How does a binder grip a surface that is partly oily and partly charged? This site on the UPF0178 protein DEF21_11610 from Thalassospira combines a helix bearing nonpolar and charged side chains with largely polar loops. Covering nonpolar groups is generally favorable, but a polar group stripped of water needs a new partner.

Target sequence: MSEKTEKTRPRLFVDADACPVKAECERVAERHRIEMIVVSNGGIRPSRNPLIRNVIVPPEPDAADDWIAENAHAGDVIVTSDIPLASRGLEIGARVLKANGQEFTEANIGNALAGREIAAHMREVTGEQGRNAAFTQKDRSKFSSALEVMMQTALRG

Starting minibinder, 79 residues: QHLTPEDFKYATMFYLMFKALFKEAKKKKGEEEGADDEFPELFDNSEFVSNFLGLIQAYKAGDTRRTMYYFMKLYKAVQ

Predicted complex (target, then binder):
Amino acid sequence: MSEKTEKTRPRLFVDADACPVKAECERVAERHRIEMIVVSNGGIRPSRNPLIRNVIVPPEPDAADDWIAENAHAGDVIVTSDIPLASRGLEIGARVLKANGQEFTEANIGNALAGREIAAHMREVTGEQGRNAAFTQKDRSKFSSALEVMMQTALRG
Amino acid sequence: QHLTPEDFKYATMFYLMFKALFKEAKKKKGEEEGADDEFPELFDNSEFVSNFLGLIQAYKAGDTRRTMYYFMKLYKAVQ
């Protein structure tokens, strides 16, 4: 229809089973009128919001990540803490944001991997178990601010 | 980016040292419960890890000035 239809609008990809900030993602997607793709193994209720598309994948460990990596394009935004998915997203030109508001970049992803390797090594050596820290309202606010800036940037480009 | 067996040896030493400092700081604030679960999560922070790797490499090199720089950055992060 218009010349702008040749340039794909950014989309927002979320693994619903692993994302504590799905509601924040929905608000930002609604505000900017962008498509939000919610990937899960089927345990979520479909949204009535036409911007929110539910994609159901098999309940296998990497199924959601594989689907997101195979379907995201340059300019899209992926919300994940999974380093392999983040790396694949960066390779295709997507931007990748963690729930704590930190962005994965080519410059920092090597450090992210090293940190996971150190933590895993220390679990083996000490027997200690990591647990998720409580996810606070401050964490949600940091994420929302970061996602908003990221979406504004993606929509300009 | 590739961690050698020697790197993991120093990583173990510094990890345990900063974990002890973290737990002491939490104790002073009355927040000691959950500290053992919270400390490993610092390694999800890219800046923290960058400084941690920097400390390892500076220490291996005998670079006292860089070693102190990275040590102080990490010390502040665990307070």
């Amino acid at each position: 229809m218009s010349e702008k239809t040749e340039k794909t609008r950014p989309r927002l990809f979320v693994d619903a089973d692993a994302c504590p900030v799905k509601a924040e993602c929905e608000r930002v997607a609604e505000r900017h009128r962008i498509e939000m793709i919610v990937v899960s193994n089927g345990g979520i209720r479909p949204s009535r919001n036409p911007l929110i598309r539910n994609v159901i994948v098999p309940p296998e460990p990497d199924a959601a990540d594989d689907w997101i990596a195979e379907n995201a394009h340059a300019g899209d935004v992926i919300v994940t803490s999974d380093i392999p998915l983040a790396s694949r997203g960066l390779e295709i030109g997507a931007r990748v944001l963690k729930a704590n508001g930190q962005e994965f970049t080519e410059a920092n992803i090597g450090n992210a991997l090293a940190g996971r390797e150190i933590a895993a090594h220390m679990r083996e050596v000490t027997g200690e178990q990591g647990r998720n820290a409580a996810f606070t309202q401050k964490d949600r606010s940091k994420f929302s601010s970061a996602l908003e800036v990221m979406m504004q940037t993606a929509l300009r480009g | 980016q590739h961690l050698t067996p020697e790197d993991f040896k120093y990583a173990t030493m510094f990890y345990l040292m900063f974990k002890a400092l973290f737990k002491e700081a939490k104790k002073k604030k009355g927040e000691e419960e959950g500290a053992d679960d919270e400390f490993p999560e610092l390694f999800d922070n890219s800046e923290f890890v960058s400084n941690f790797l920097g400390l390892i490499q500076a220490y291996k090199a005998g670079d006292t000035r860089r070693t102190m720089y990275y040590f102080m950055k990490l010390y502040k992060a665990v307070q």

Every structure here is computed, and every outcome is inferred from those models, not measured. All mutations are in the binder.

What does D44→I, in the binder's second helix, do? Predicted binding stays about the same. Aspartate only grazes target K98 and Q102, and isoleucine just brushes those two and N100. The starting design is kept.

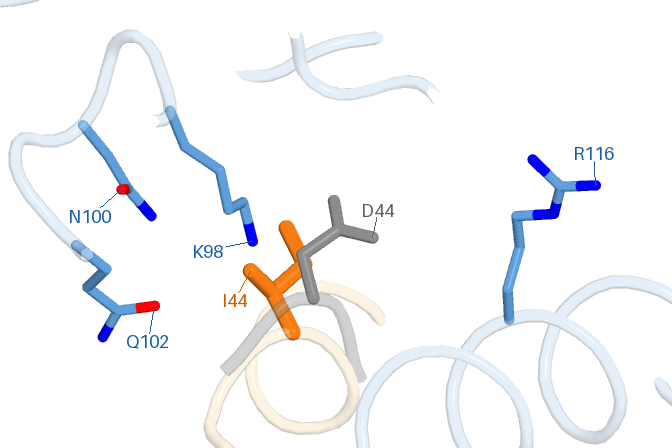
D44→I near target K98, N100, Q102 and R116, with the old side chain gray, the new one orange and target residues blue. The close-ups each come from a single predicted structure, whose polar contacts are dashed; the description keeps to bonds found in a majority of the models.

Does reversing a charge in the same helix with D37→K matter? No real change is predicted. Aspartate rests against target R131, whereas lysine finds no lasting partner, and binder E41 loses its hydrogen bond to the backbone of target A133. Both contacts seem dispensable, and the mutant is set aside.

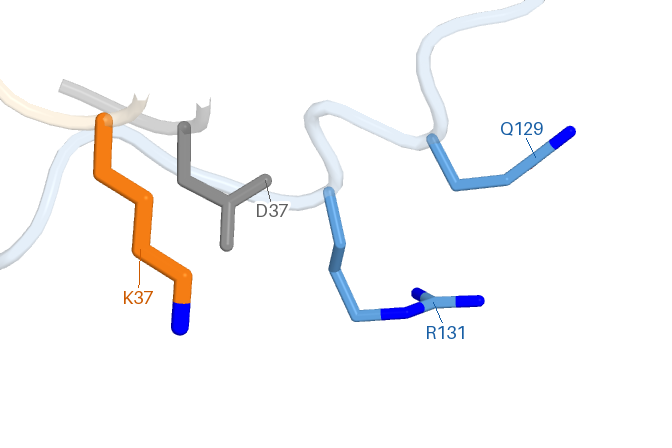
D37→K beside target Q129 and R131.

What about P40→E, also in the second helix? This is a predicted gain. Proline hardly reaches target E128, but glutamate forms a salt bridge with target R123, and binder S46 picks up a hydrogen bond to target N111. Pairing with the arginine is the likely benefit. This mutant becomes the best design so far.

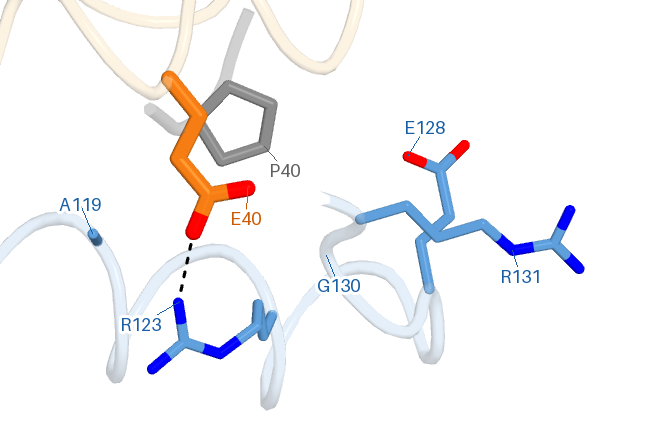
P40→E with target A119, R123, E128 and R131.

How does T12→I/L53→G fare? It is expected to be a much weaker binder and is discarded. Binder T12, in the first helix, normally hydrogen-bonds to target H121 and touches M122, while binder L53, in the third, covers target A114. The mutant cannot be placed reliably on the target, so its contacts are unknown, and neither mutation can be blamed alone.

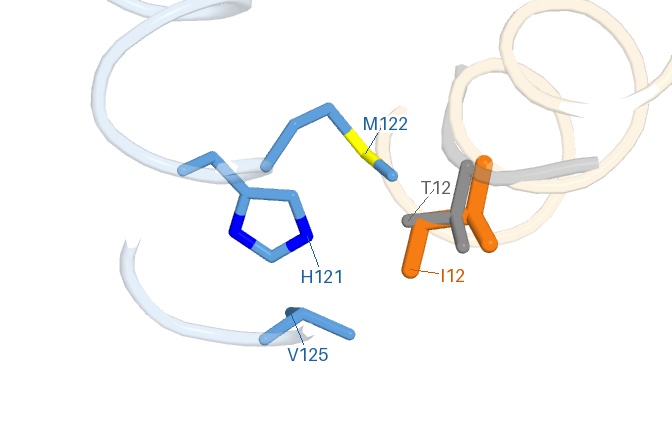
T12→I, overlaid on the earlier design's pose, with target H121, M122 and V125.

What follows from K19→H/S46→K? A large predicted loss rules the pair out. Beforehand, first-helix K19 skims target E128 and third-helix S46 bonds to target N111. Afterward, no trustworthy binding arrangement emerges, so the contacts cannot show which mutation is responsible.

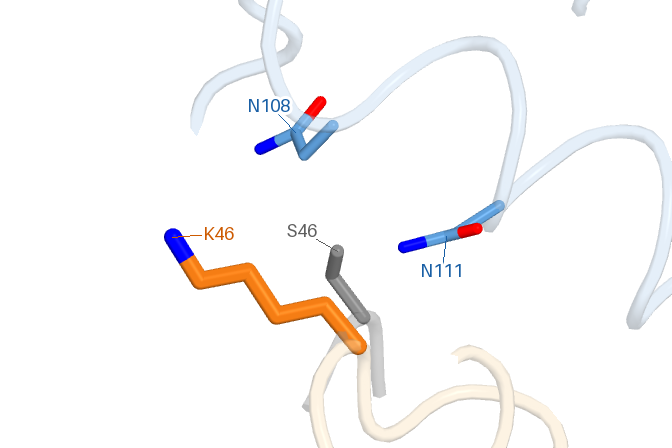
S46→K beside target N108 and N111.

What happens when F43→S removes a ring from the second helix? The mutant is expected to be a weaker binder. Phenylalanine lies against target G115 and I118, while serine holds no stable contact. Binder S46 also loses its hydrogen bond, and binder E41 nears the like-charged target D139. New contacts, binder A11 with target I118 and binder D44 with target K98, apparently cannot make up for these changes. F43 stays.

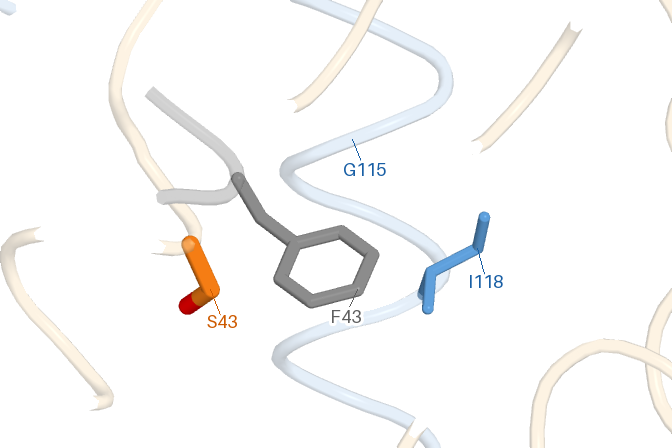
F43→S with target G115 and I118.

And if L16→F adds a ring to the first helix? The prediction is essentially unchanged. Phenylalanine keeps leucine's contact with target M122 and extends to V125 and T126, while binder S46 loses its bond to target N111. A wider footprint is not automatically a better one, and L16 remains.

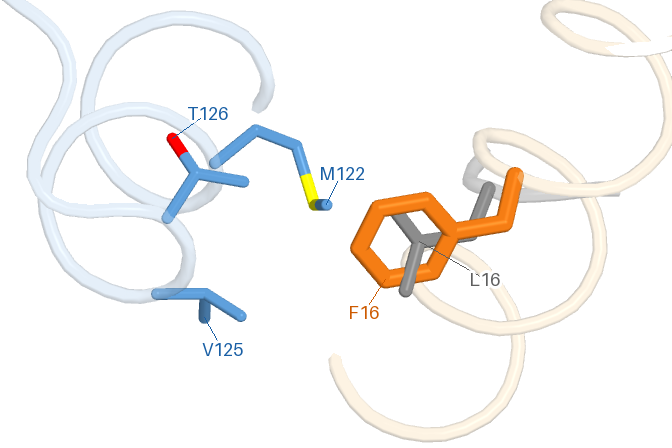
L16→F with target M122, V125 and T126.

Does deleting a hydroxyl with S46→A make a difference? The mutant is expected to bind about as well. Alanine gives up the hydrogen bond to target N111 and leans on N108 instead, suggesting that the bond is easily replaced. Serine is retained.

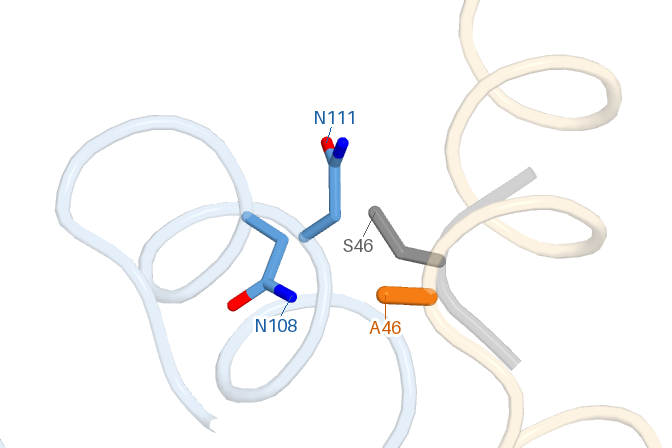
S46→A near target N108 and N111.

What does the charge reversal K19→E bring? Neither a gain nor a loss is predicted. Lysine is only marginally in touch with target E128 in the best design so far, and glutamate has no consistent contact, perhaps escaping repulsion by staying in water. K19 stays.

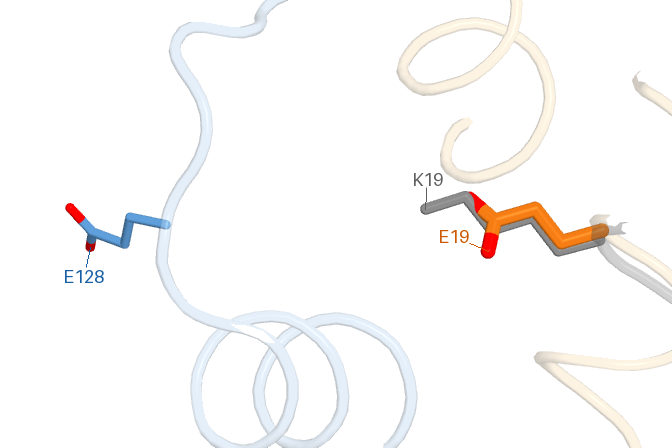
K19→E near target E128.

How does the first helix take F8→N? The result is a predicted loss. The ring spans target E117 and H121, whereas asparagine reaches only H121. Binder L3 also leaves target A114, although binder H2 gains a hydrogen bond to target E117. A small amide probably cannot replace the ring's broad surface, so F8 is kept.

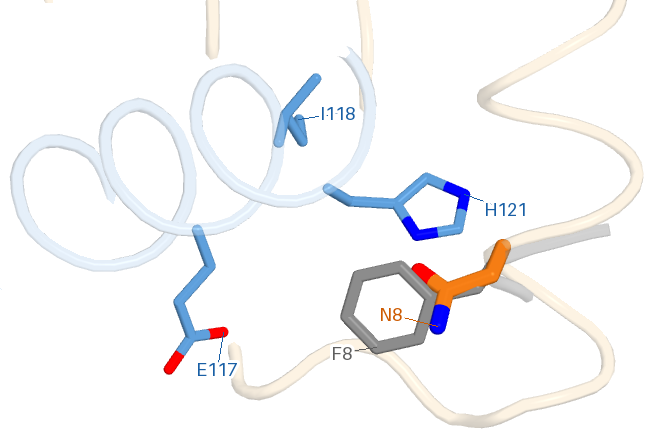
F8→N with target E117, I118 and H121.

What if D37→N neutralizes an acid? Predicted binding holds level. The contact moves from target R131 to N132 and A133, again suggesting that charge matters little at this position. The mutation is not adopted.

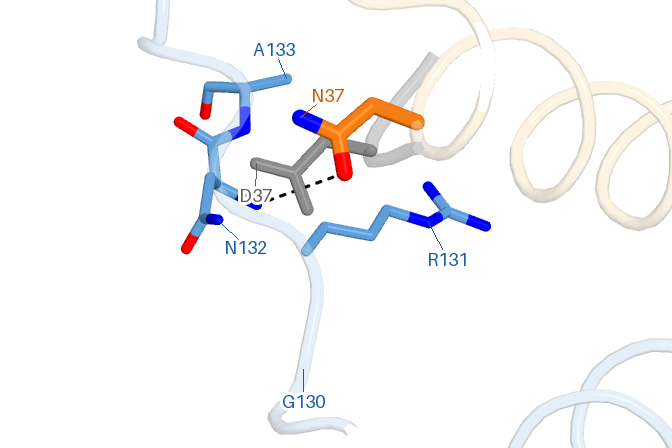
D37→N along target G130, R131, N132 and A133.

Do two aromatic residues, D37→W/E41→Y, shift the balance? The mutant is expected to be a comparable binder. Tryptophan meets target A134 instead of R131, and tyrosine trades glutamate's faint contact with target A133 for faint ones with N100 and D139. Binder S46 loses its hydrogen bond. The added bulk seems to find little to grip and is not carried forward.

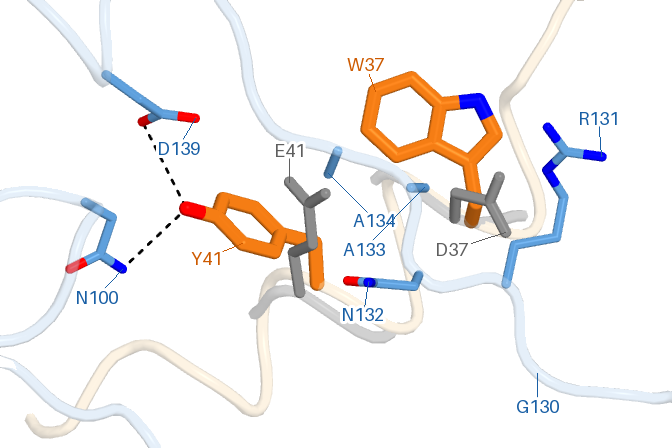
D37→W/E41→Y with target N100, R131, A133, A134 and D139.

What comes of placing an amide in the third helix with S46→N? The mutant is expected to be a stronger binder. Where serine bonds to target N111, asparagine hydrogen-bonds to target K98, Q102 and the backbone of E103. It also nestles against Q102 and bonds to it through its own backbone. An amide both donates and accepts hydrogen bonds, which plausibly suits this polar loop.

Elsewhere, binder A11 meets target I118, binder D37 meets target A133, and the backbone of binder D44 bonds to target N100, while binder F43 leaves target G115. N46 joins E40 in the best design so far.

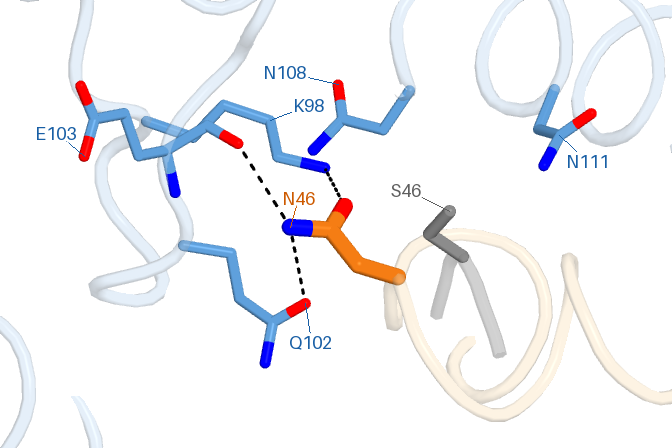
S46→N with target K98, Q102, E103, N108 and N111.

What is the effect of L3→E in the binder's opening loop? It brings a predicted loss. Leucine covers target A114 and I118, but glutamate keeps only A114. A carboxylate is probably a poor match for this nonpolar patch, and leucine stays.

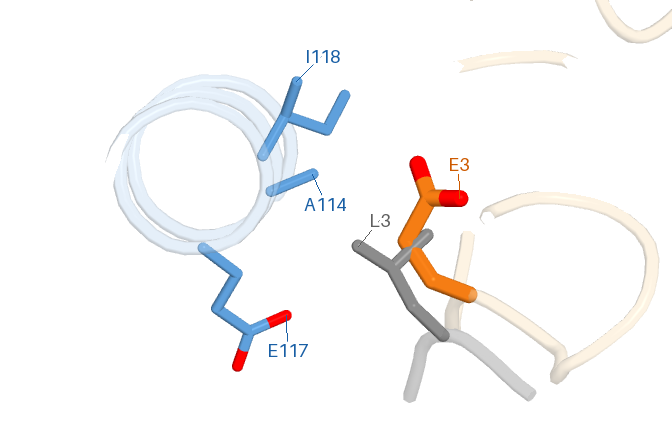
L3→E with target A114, E117 and I118.

Where does D37→A/D44→E lead? It yields a predicted gain. Alanine touches target A133 just as aspartate does. Glutamate preserves what D44 makes by this stage: salt bridges to target K98 and R116, and backbone hydrogen bonds to K98 and N100. A further bond to N100 disappears, as does the one from binder N46 to target K98. These contacts do not explain the gain, and neither mutation can take sole credit. Both enter the best design so far.

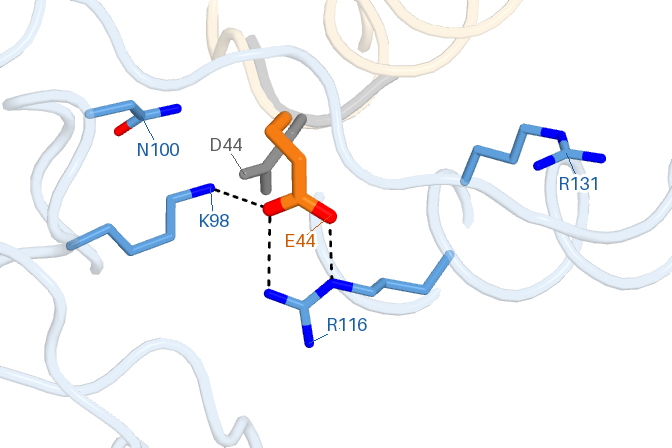
D44→E with target K98, N100, R116 and R131.

How does Q1→I/T12→K compare? It is expected to bind far more weakly and is dropped. At the binder's tip, glutamine's contact with target G110 gives way to glancing ones with G110, N111 and A114. Lysine still touches target M122 but lacks threonine's hydrogen bond to H121, and binder N46 loses its bond to the backbone of target E103. Either mutation could contribute.

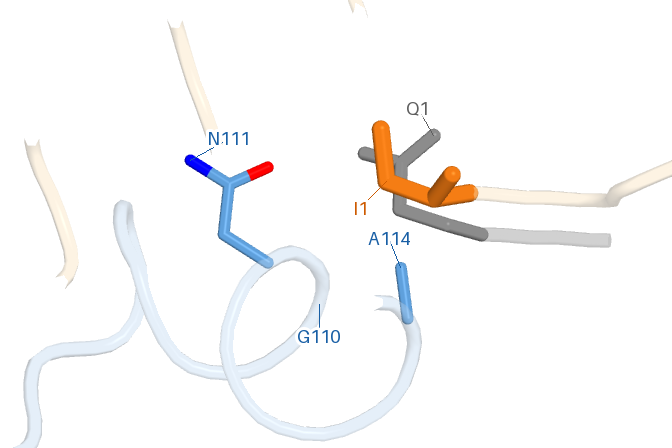
Q1→I near target G110, N111 and A114.

What of the chemically conservative pair F8→L/N46→Q? The predicted loss is large. Leucine retains target H121 but gives up the ring's contacts with E117 and I118. Glutamine touches target Q102 and N108 and keeps its backbone bond to Q102, yet lacks asparagine's other hydrogen bonds to Q102 and E103. Shape and reach may matter at both positions, though their effects cannot be separated. Neither mutation is kept.

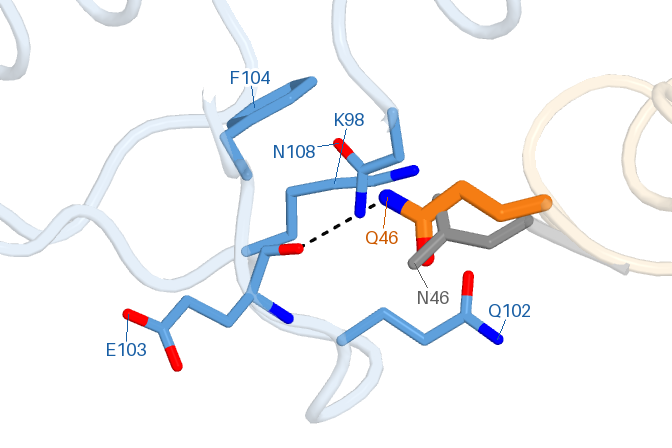
N46→Q with target K98, Q102, E103, F104 and N108.

What does T12→M do by itself? This mutant is expected to be a much weaker binder. Methionine keeps the contact with target M122 but loses the hydrogen bond to H121. Farther off, binder E44 and N46 lose backbone bonds to target N100 and Q102, respectively, and N46 picks up target N108 and N111. Threonine's small size and hydroxyl probably help seat the binder, which also fits the mutants carrying isoleucine or lysine here. T12 stays.

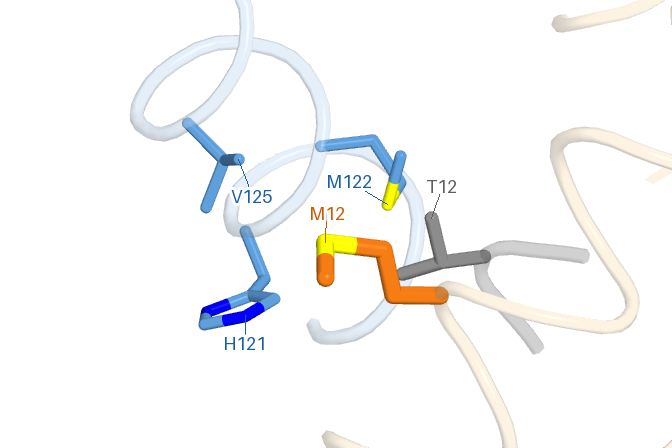
T12→M with target H121, M122 and V125.

How does L3→P/N46→E turn out? It gives a large predicted loss and is rejected. Proline touches target A114 but misses I118. Glutamate keeps the backbone bond to target Q102 but swaps asparagine's other contacts with Q102 and E103 for a hydrogen bond and packing with N108. Binder H2 gains a bond to target E117. Reduced nonpolar cover and a looser hold on the loop are both plausible causes.

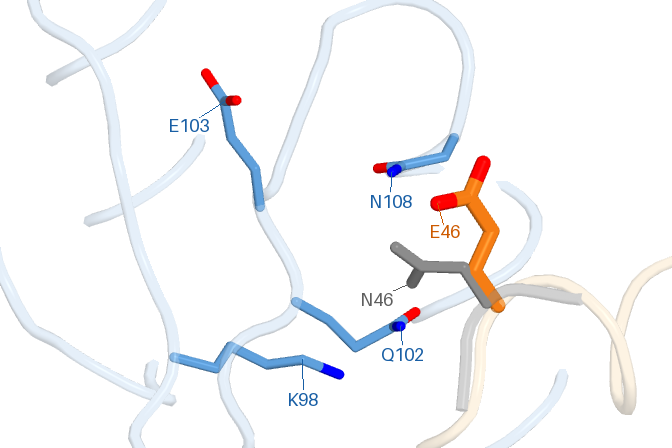
N46→E with target K98, Q102, E103 and N108.

The best design overall carries D37→A/P40→E/D44→E/S46→N. Its interface is modelled with confidence, and it is expected to be a far stronger binder than the start.

Final sequence: QHLTPEDFKYATMFYLMFKALFKEAKKKKGEEEGADAEFEELFENNEFVSNFLGLIQAYKAGDTRRTMYYFMKLYKAVQ

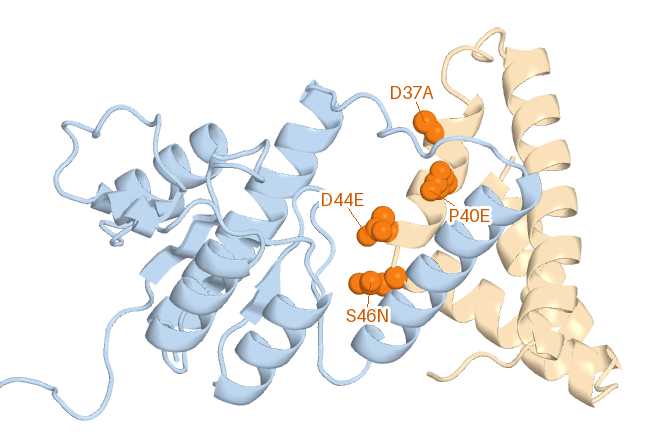
The final complex, with the target pale blue, the binder pale orange and side chains that differ from the start as orange spheres.

Against this target, the predictions favor nonpolar cover along the helix, flanked by well-fitted polar groups. Binder L3 and aromatic F8, together with A11, Y15, L16, V49, F52 and L53, cover the target from N111 to M122, and the small hydroxyl-bearing T12 bonds to target H121. Around that patch, they favor an acid at binder position 40 for target R123 and a short amide at 46 for target Q102 and E103. Glutamate at binder position 44 pairs with target K98 and R116, although its predicted gain is seen only alongside alanine at 37.

Binder positions 16, 19 and 37 show some tolerance, but extra bulk or reversed charge there brings no predicted benefit. The predictions argue against polar replacements for L3, F8 or F43 and against larger residues at 12. Longer side chains at 46 also look risky, though that evidence comes only from paired mutations.